Notes on a minibinder for a ribosomal-protein-alanine N-acetyltransferase

The residue to look at first on this target is a glutamate on an exposed strand. It has acidic company, with another glutamate two residues earlier on the same strand and an aspartate on a different strand. Around this negative patch lie greasier spots, including a tryptophan, two leucines and a phenylalanine, so a binder has to deal with both charge and hydrophobic surface.

The target is a ribosomal-protein-alanine N-acetyltransferase from an unclassified Acidobacteriota bacterium, and the sequence may be just one domain of it.

Target sequence: MTAPPEVAIRAGGSEDLAALVRLEGLAFTPPWNSAQLASYLALPTSRTWLLSGGTPSRTLAYALFQVVAGEAELLRVGCDPGHRRRGLGRRLLAEALETLAAAGAERCFLDVAAGNHAALALYRSLGFRETGRRPGYYPSGETALLFTRESRTAR

The starting binder is a 93-residue minibinder built mostly from helices.

Starting binder sequence: MSKNPLFRLLYYISEVEFNYKPGELKEFKERVKEFFKKLDQEEFLEKFEEIFDEVMKNEKDFEKQREKLAEEMFKLYREFKWKKGWTLNDNPR

Backbone model:
């Protein structure tokens, strides 16, 4: 196997606001706005992960978590649409989840639209399992699934 | 600071976990209540007050009090997000 493509994964912070605003606008309709992202980044419980690559290097994917009392939640994950299907989101989340678990996170939760089959497959591949569902959760009326991943240190 | 109730709740959870000193939790309780009273969130207020009072009654160590408050408030955050349709989006529709 060849080495992975040249990408770098790191924890982020308030200095990354501009990159997050750009990627959020590319990845979502509607995006979180700049004020929401800034408010998130200012929280001591926030954990931001960034993946960068290319020439010149730029941010290609991000994941926004929060961690409280050993419980993590994945709030948002986005990838530059021109770089989808390269496994960048999976690589980013795998490293983030391992790091959070090593730091004491006993489990991680997320909500995902039931019709987002690509995201469901991604999350299942990372050890998430469906633990709940709520019809009509999204403004569209679509069902949300609650997914949970247990750390091997959770018990 | 965002006026979104979930973002504000995350702020309060973060604040109680990291920023309060012994003797300050009564003031914290009133600040949380004041914010959510302005939003007419009676169900949240009732649950929050019950949680706060129970923690203060059952736990006497300050560090454990604030850790337990953060944990219980995070459960409340999850409950209102998941069951009551609160959202982190400033433009929930």
């Amino acid at each position: 196997m060849t080495a992975p493509p040249e990408v770098a994964i790191r924890a982020g912070g308030s200095e990354d606001l501009a990159a997050l605003v750009r990627l959020e606008g590319l990845a979502f309709t509607p995006p979180w706005n700049s004020a929401q992202l800034a408010s998130y980044l200012a929280l001591p419980t926030s954990r931001t992960w960034l993946l960068s690559g290319g020439t010149p290097s730029r941010t290609l994917a991000y994941a926004l978590f929060q961690v409280v009392a050993g419980e993590a939640e994945l709030l948002r994950v986005g990838c530059d649409p021109g770089h989808r299907r390269r496994g960048l989101g999976r690589r980013l989340l795998a490293e983030a989840l391992e790091t959070l678990a090593a730091a004491g996170a006993e489990r991680c939760f997320l909500d995902v639209a039931a019709g987002n089959h690509a995201a469901l497959a991604l999350y299942r591949s990372l050890g998430f399992r469906e633990t709940g569902r709520r019809p009509g959760y999204y403004p569209s009326g679509e069902t949300a699934l609650l997914f949970t991943r247990e750390s091997r240190t959770a018990r | 600071m965002s006026k979104n109730p979930l973002f504000r709740l995350l702020y309060y959870i973060s604040e109680v976990e990291f920023n309060y000193k012994p003797g300050e939790l009564k003031e914290f309780k009133e600040r949380v209540k004041e914010f959510f009273k302005k939003l007419d969130q009676e169900e949240f207020l009732e649950k929050f007050e019950e949680i706060f009072d129970e923690v203060m009654k059952n736990e006497k160590d300050f560090e454990k009090q604030r850790e337990k408050l953060a944990e219980e408030m995070f459960k409340l955050y999850r409950e209102f997000k998941w069951k009551k349709g609160w959202t982190l989006n400033d433009n929930p529709r």

That first glutamate is the target's E73, its strand neighbor is E71, and the aspartate is D111. In the starting model, the binder's K81 on helix 4 forms salt bridges with E73 and D111. Next to it, the binder's W82 covers D111, R134 and L146, among others. Helix 1 lays F7, L10, Y11 and I13 over W32, Y40, L43, Q66 and V68 of the target. Nobody has made or assayed any of these proteins: the structures are computed, and every gain or loss in binding is a prediction. Each step below makes one swap on the running best.

Step 1. The swap is N to E at position 91, in the loop near the binder's C-terminus. It comes out level in the prediction, so the running best stays as it is. Neither side chain has a steady contact with the target, which probably explains why the added negative charge makes no difference.

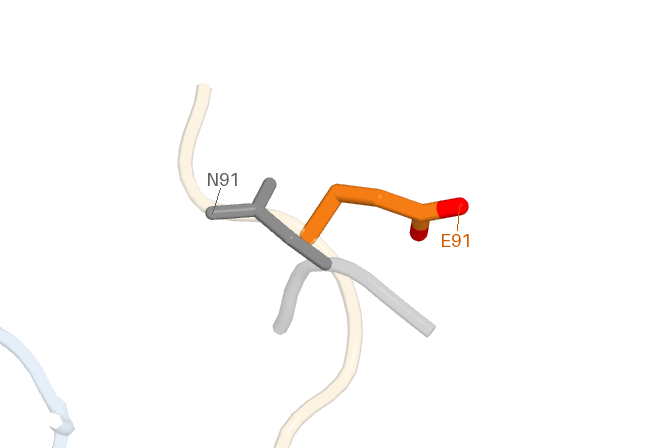
N to E at position 91, with the old side chain in gray and the new one in orange; no target residue, which would be blue, is close enough to be drawn. Each close-up shows one of several predicted models, with close polar atoms joined by dashes; the text counts only contacts that most of the models share.

Step 2. Here W becomes K at position 82, on helix 4. The result falls behind the running best in the prediction, and W82 stays. The tryptophan packs against D111, G132, R133, R134, A144, L145 and L146 of the target. The lysine keeps the backbone H-bond to R134 but packs only on that residue. The likely reason is the loss of a broad aromatic surface.

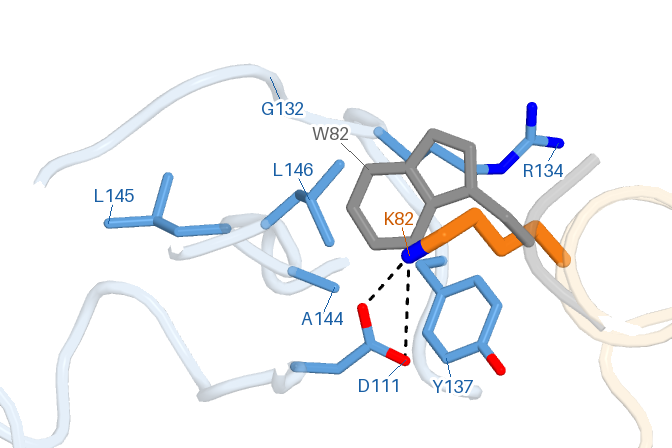
W to K at position 82, drawn with target residues D111, G132, R134, Y137, A144, L145 and L146.

Step 3. Position 93, the binder's last residue, goes from R to F. In the prediction this is a tie, and the swap is not kept. The arginine only grazes the target's P139, and the phenylalanine finds nothing steady to hold. An aromatic ring probably can't help where there is no surface for it to cover.

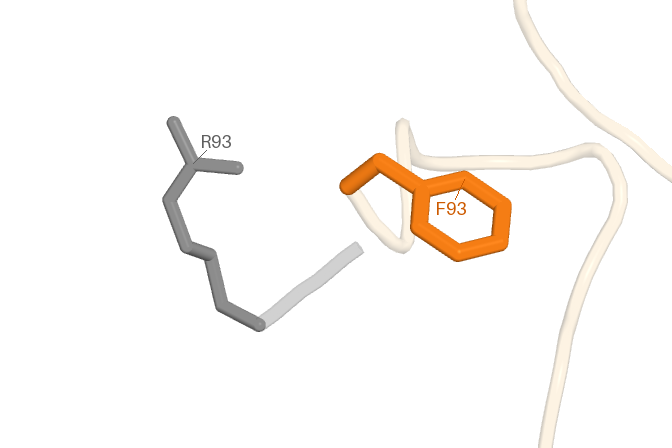
R to F at position 93, with the old binder laid onto the new pose; no target residue is close enough to be drawn.

Step 4. The same position is tried with L in place of R. Again the prediction puts it level with the running best, which keeps R93. Leucine has no steady contact either. The binder's N89 gains an H-bond to the target's R76 in this model, but with no visible benefit.

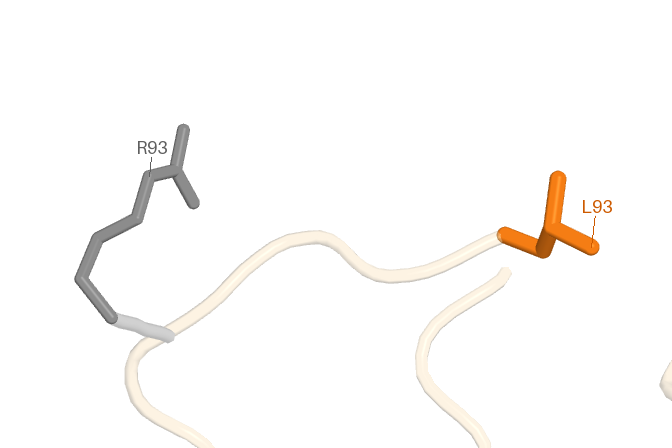
R to L at position 93, with the old binder laid onto the new pose; no target residue is close enough to be drawn.

Step 5. This swap is K to I at position 81, on helix 4. It comes out behind in the prediction, so K81 remains. The lysine has salt bridges with E73 and D111 and a backbone H-bond to Y137. The isoleucine model is too uncertain for its contacts to be read. Still, isoleucine has no charge to offer two acids, and that is a reasonable guess at the cause.

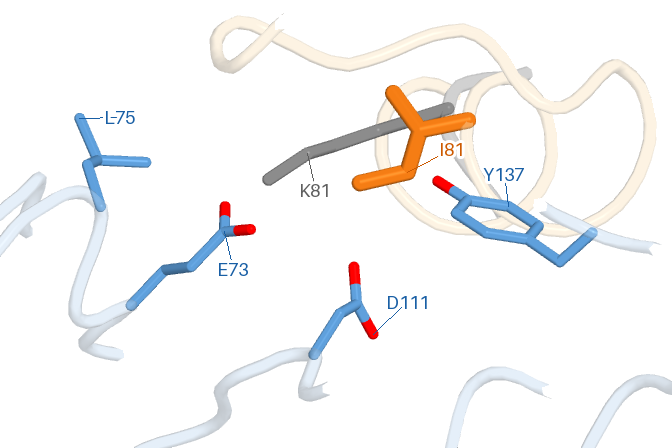
K to I at position 81, drawn with target residues E73, L75, D111 and Y137.

Step 6. At position 67, also on helix 4, E is replaced by Y. This one comes out ahead in the prediction and becomes the running best. The glutamate has no steady contact with the target, while the tyrosine packs against A69. Elsewhere, backbone H-bonds appear from S2 to S39 and from W86 to Y137, and the one from K81 to Y137 goes. The larger aromatic side chain probably helps by covering surface that the glutamate leaves bare.

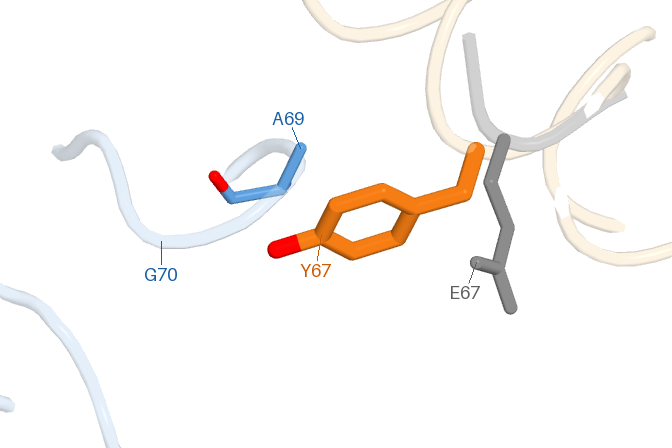
E to Y at position 67, drawn with target residues A69 and G70.

Step 7. Position 81 comes up again, this time K to N. The prediction places it far behind, and the lysine stays. Both salt bridges, to E73 and D111, disappear, and the asparagine makes an H-bond to Y137 instead. F74 of the binder also loses its packing on Q66. A short, neutral side chain probably can't replace a positive charge beside these acids.

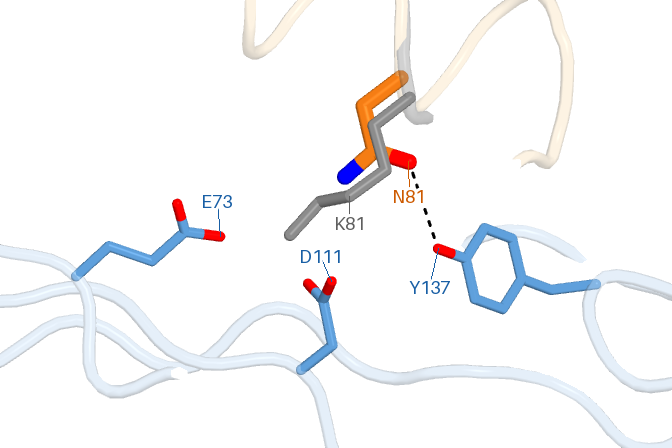
K to N at position 81, drawn with target residues E73, D111 and Y137.

Step 8. N gives way to G at position 89, in the loop after helix 4. The design moves ahead in the prediction, and G89 is carried forward. Locally this looks like a loss, because the asparagine's H-bond to W32 is replaced by slight contact with W32 and Q36. Farther away, the binder's E17 now packs on V68 and bonds to the backbone of A69, and Y67 bonds to the backbone of G70. Y11 and Y77 lose contacts with L43 and E73. The contacts at position 89 don't explain the gain.

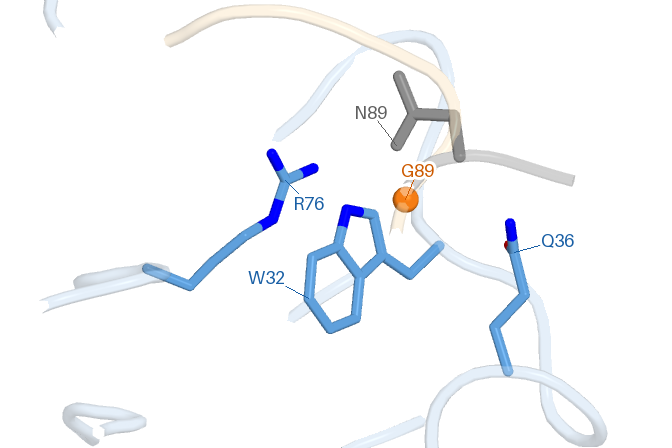
N to G at position 89, drawn with target residues W32, Q36 and R76.

Step 9. In the same loop, T is swapped for Q at position 87. The two designs are level in the prediction, and T87 is kept. Threonine touches Y137 lightly, and glutamine does much the same with Y137 and Y138. The extra length seems to find no firm partner.

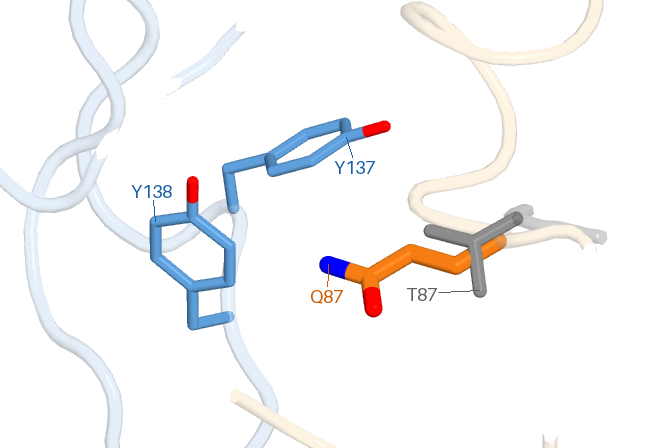
T to Q at position 87, drawn with target residues Y137 and Y138.

Step 10. The binder's own E71, on helix 4, becomes R. That puts the design ahead in the prediction, and R71 joins the running best. The old glutamate packs on A69 but sits close to two target acids, E71 and E106. The arginine forms salt bridges with both and an H-bond to the backbone of A69, though it also lies near the target's R107. Turning repulsion into attraction is the likely reason for the gain.

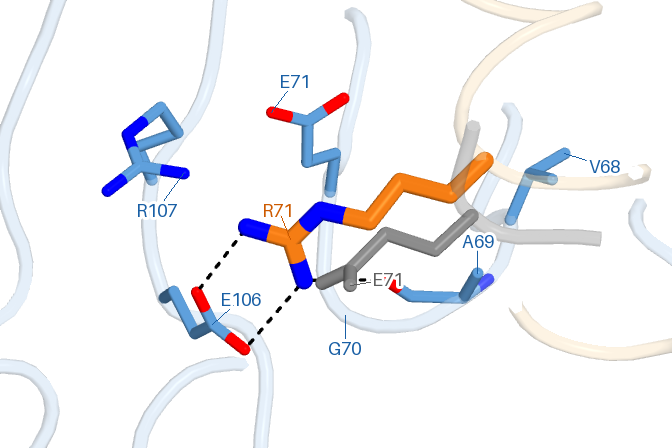
E to R at position 71, drawn with target residues V68, A69, G70, E71, E106 and R107.

Step 11. G is changed to E at position 85, in the loop. Nothing much moves in the prediction: the result is level, and G85 stays. The glycine barely meets Y137 and the glutamate has no steady contact, so the new charge probably has little to act on.

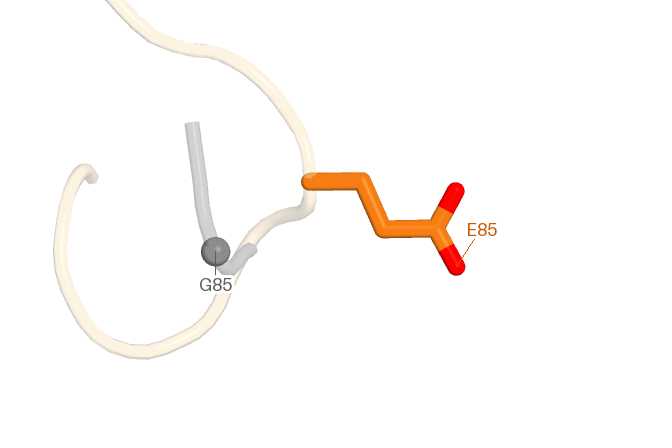
G to E at position 85, with the old binder laid onto the new pose; no target residue is close enough to be drawn.

Step 12. Y goes back to E at position 67, now with G89 and R71 in place. It lands behind the running best in the prediction, so Y67 is retained. The tyrosine packs on A69 and bonds to its backbone, while the glutamate makes only slight contact there. This agrees with step 6, and lost aromatic contact is again the likely reason.

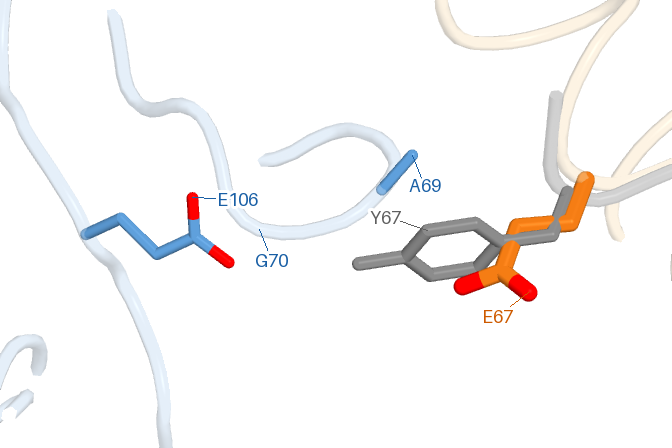
Y to E at position 67, drawn with target residues A69, G70 and E106.

Step 13. Position 81 goes from K to Y. The swap comes out behind in the prediction, and K81 holds its place. Tyrosine packs on D111 and forms an H-bond with it, but the salt bridges with E73 and D111 are gone. The binder's W82 also stops packing on R133. A polar aromatic side chain reaches one acid here, yet it probably can't make up for the missing positive charge.

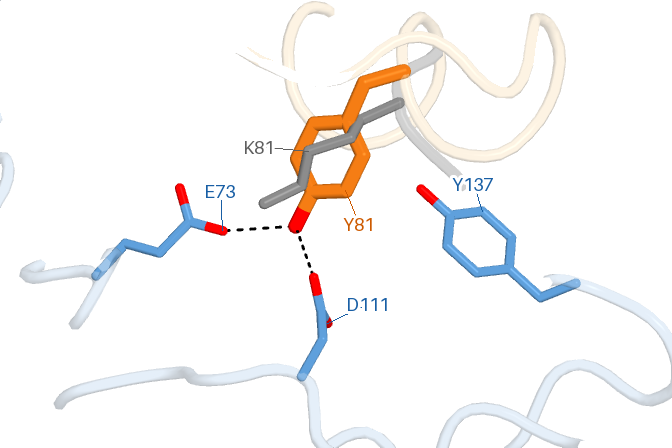
K to Y at position 81, drawn with target residues E73, D111 and Y137.

Step 14. On the same helix, R is replaced by N at position 78. The prediction has it behind, so R78 stays. The arginine pairs with the target's E71 and packs on F109, whereas the asparagine only brushes E73. Losing both length and charge probably accounts for the drop.

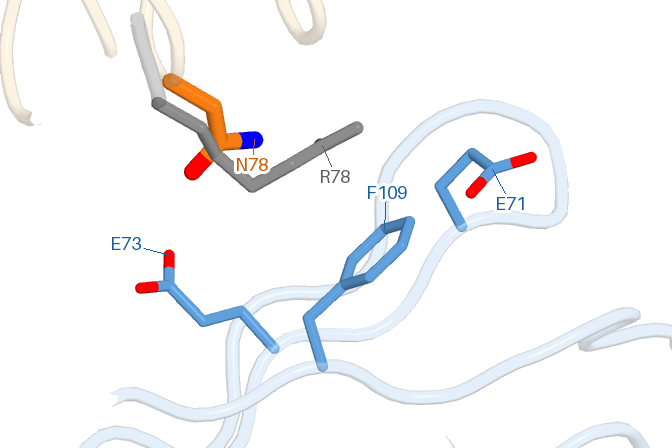
R to N at position 78, drawn with target residues E71, E73 and F109.

Step 15. Position 82 is revisited, with W going to Y. This comes out ahead in the prediction, and Y82 enters the running best. The tyrosine gives up packing on R133, A144 and L145. It keeps D111, R134 and L146, adds Y137, and forms an H-bond with D111. A side chain that is both aromatic and polar probably suits this mixed surface better than a purely larger one.

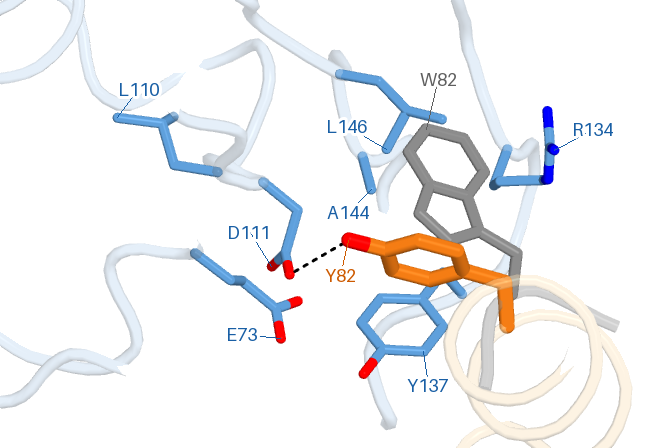
W to Y at position 82, drawn with target residues E73, L110, D111, R134, Y137, A144 and L146.

Step 16. N to E at position 91 is tried again, on the updated design. It is level once more in the prediction, and N91 is kept. This time the glutamate does find a partner, an H-bond to the target's N33, where the asparagine only skims Q36. One added polar contact at this edge seems to count for little.

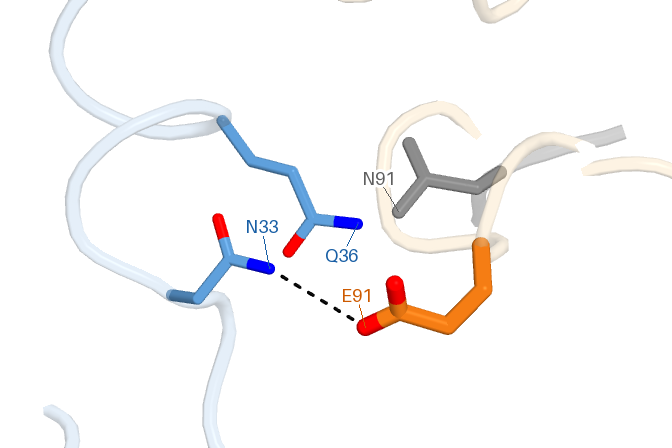
N to E at position 91, drawn with target residues N33 and Q36.

Step 17. E is swapped for K at position 34, on helix 2. The prediction shows no real difference, and E34 stays. Neither residue has a steady contact with the target, so even a reversed charge probably has nothing nearby to work on.

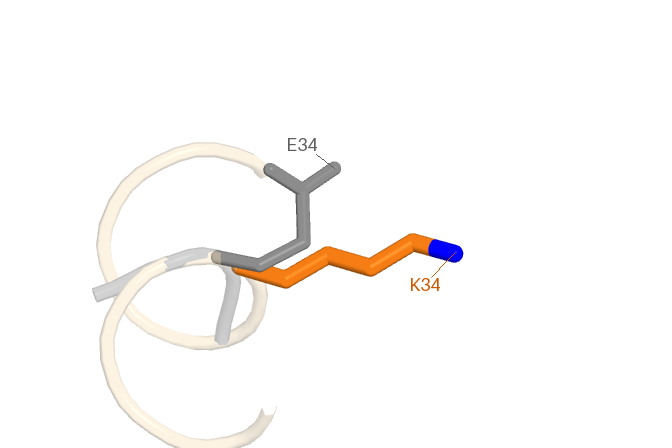
E to K at position 34; no target residue is close enough to be drawn.

Step 18. F becomes Q at position 74, on helix 4. The outcome is level in the prediction, and F74 is kept. Phenylalanine packs on Q66, V68 and the target's E71, while glutamine bonds to Q66 and still packs on V68. Around it, S2 and F7 gain contact with Q36, I13 loses V68, and R78 shifts its salt bridge from E71 to E73. The gains and losses may simply cancel out.

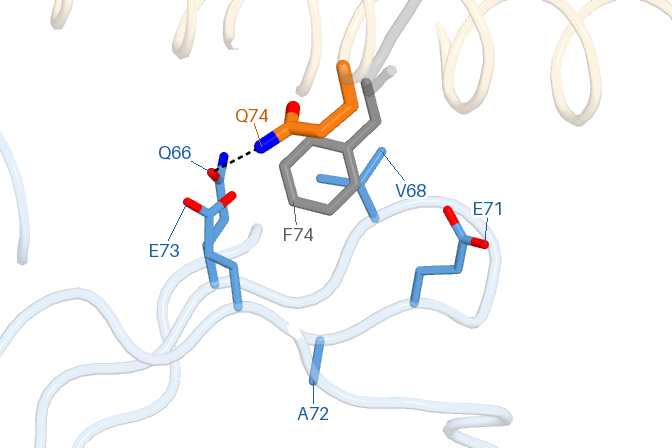
F to Q at position 74, drawn with target residues Q66, V68, E71, A72 and E73.

The overall best is therefore the design from step 15, which carries Y67, R71, Y82 and G89. It comes out far ahead of the starting binder in the prediction, and its interface is modelled with confidence.

Final binder sequence: MSKNPLFRLLYYISEVEFNYKPGELKEFKERVKEFFKKLDQEEFLEKFEEIFDEVMKNEKDFEKQRYKLAREMFKLYREFKYKKGWTLGDNPR

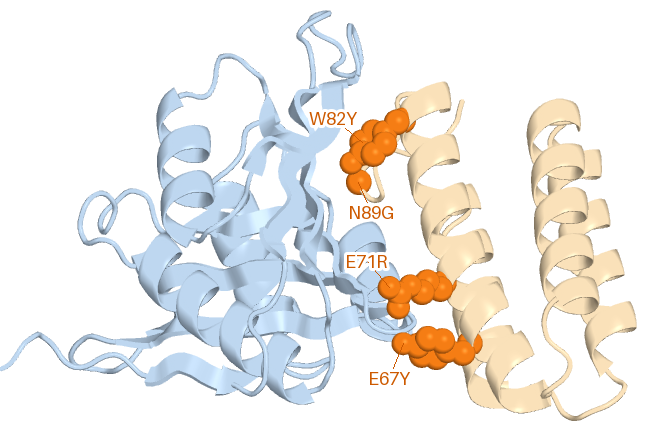
The whole final complex, with the target in pale blue, the binder in pale orange, and the side chains that differ from the start shown as orange spheres.

What this target wants, as far as the predictions show, is a helix 4 that answers its acids with positive charge. Position 81 is the clearest case: lysine is favored over isoleucine, asparagine and tyrosine, and in the final model it pairs with E73. Arginine is favored at 78 over asparagine, and at 71 over glutamate, which would sit close to the target's E71 and E106.

Aromatic side chains matter next to that charge. Position 67 favors tyrosine over glutamate in both directions of the swap, against A69. Position 82 favors tyrosine over tryptophan, and tryptophan over lysine, so an aromatic that can also bond to D111 looks best there. Position 74 accepts phenylalanine or glutamine about equally. Glycine is favored over asparagine at 89, for reasons the contacts leave open.

On helix 1, F7, L10 and I13 cover the greasier side of the site, but they were never varied, so their importance is only presumed. The swaps tried at 34, 85, 87, 91 and 93 change little, which makes those positions poor places to look for gains. The main things to avoid are removing positive charge near E71, E73 and D111, putting negative charge beside E71 and E106, and giving up aromatic cover at 67 or 82.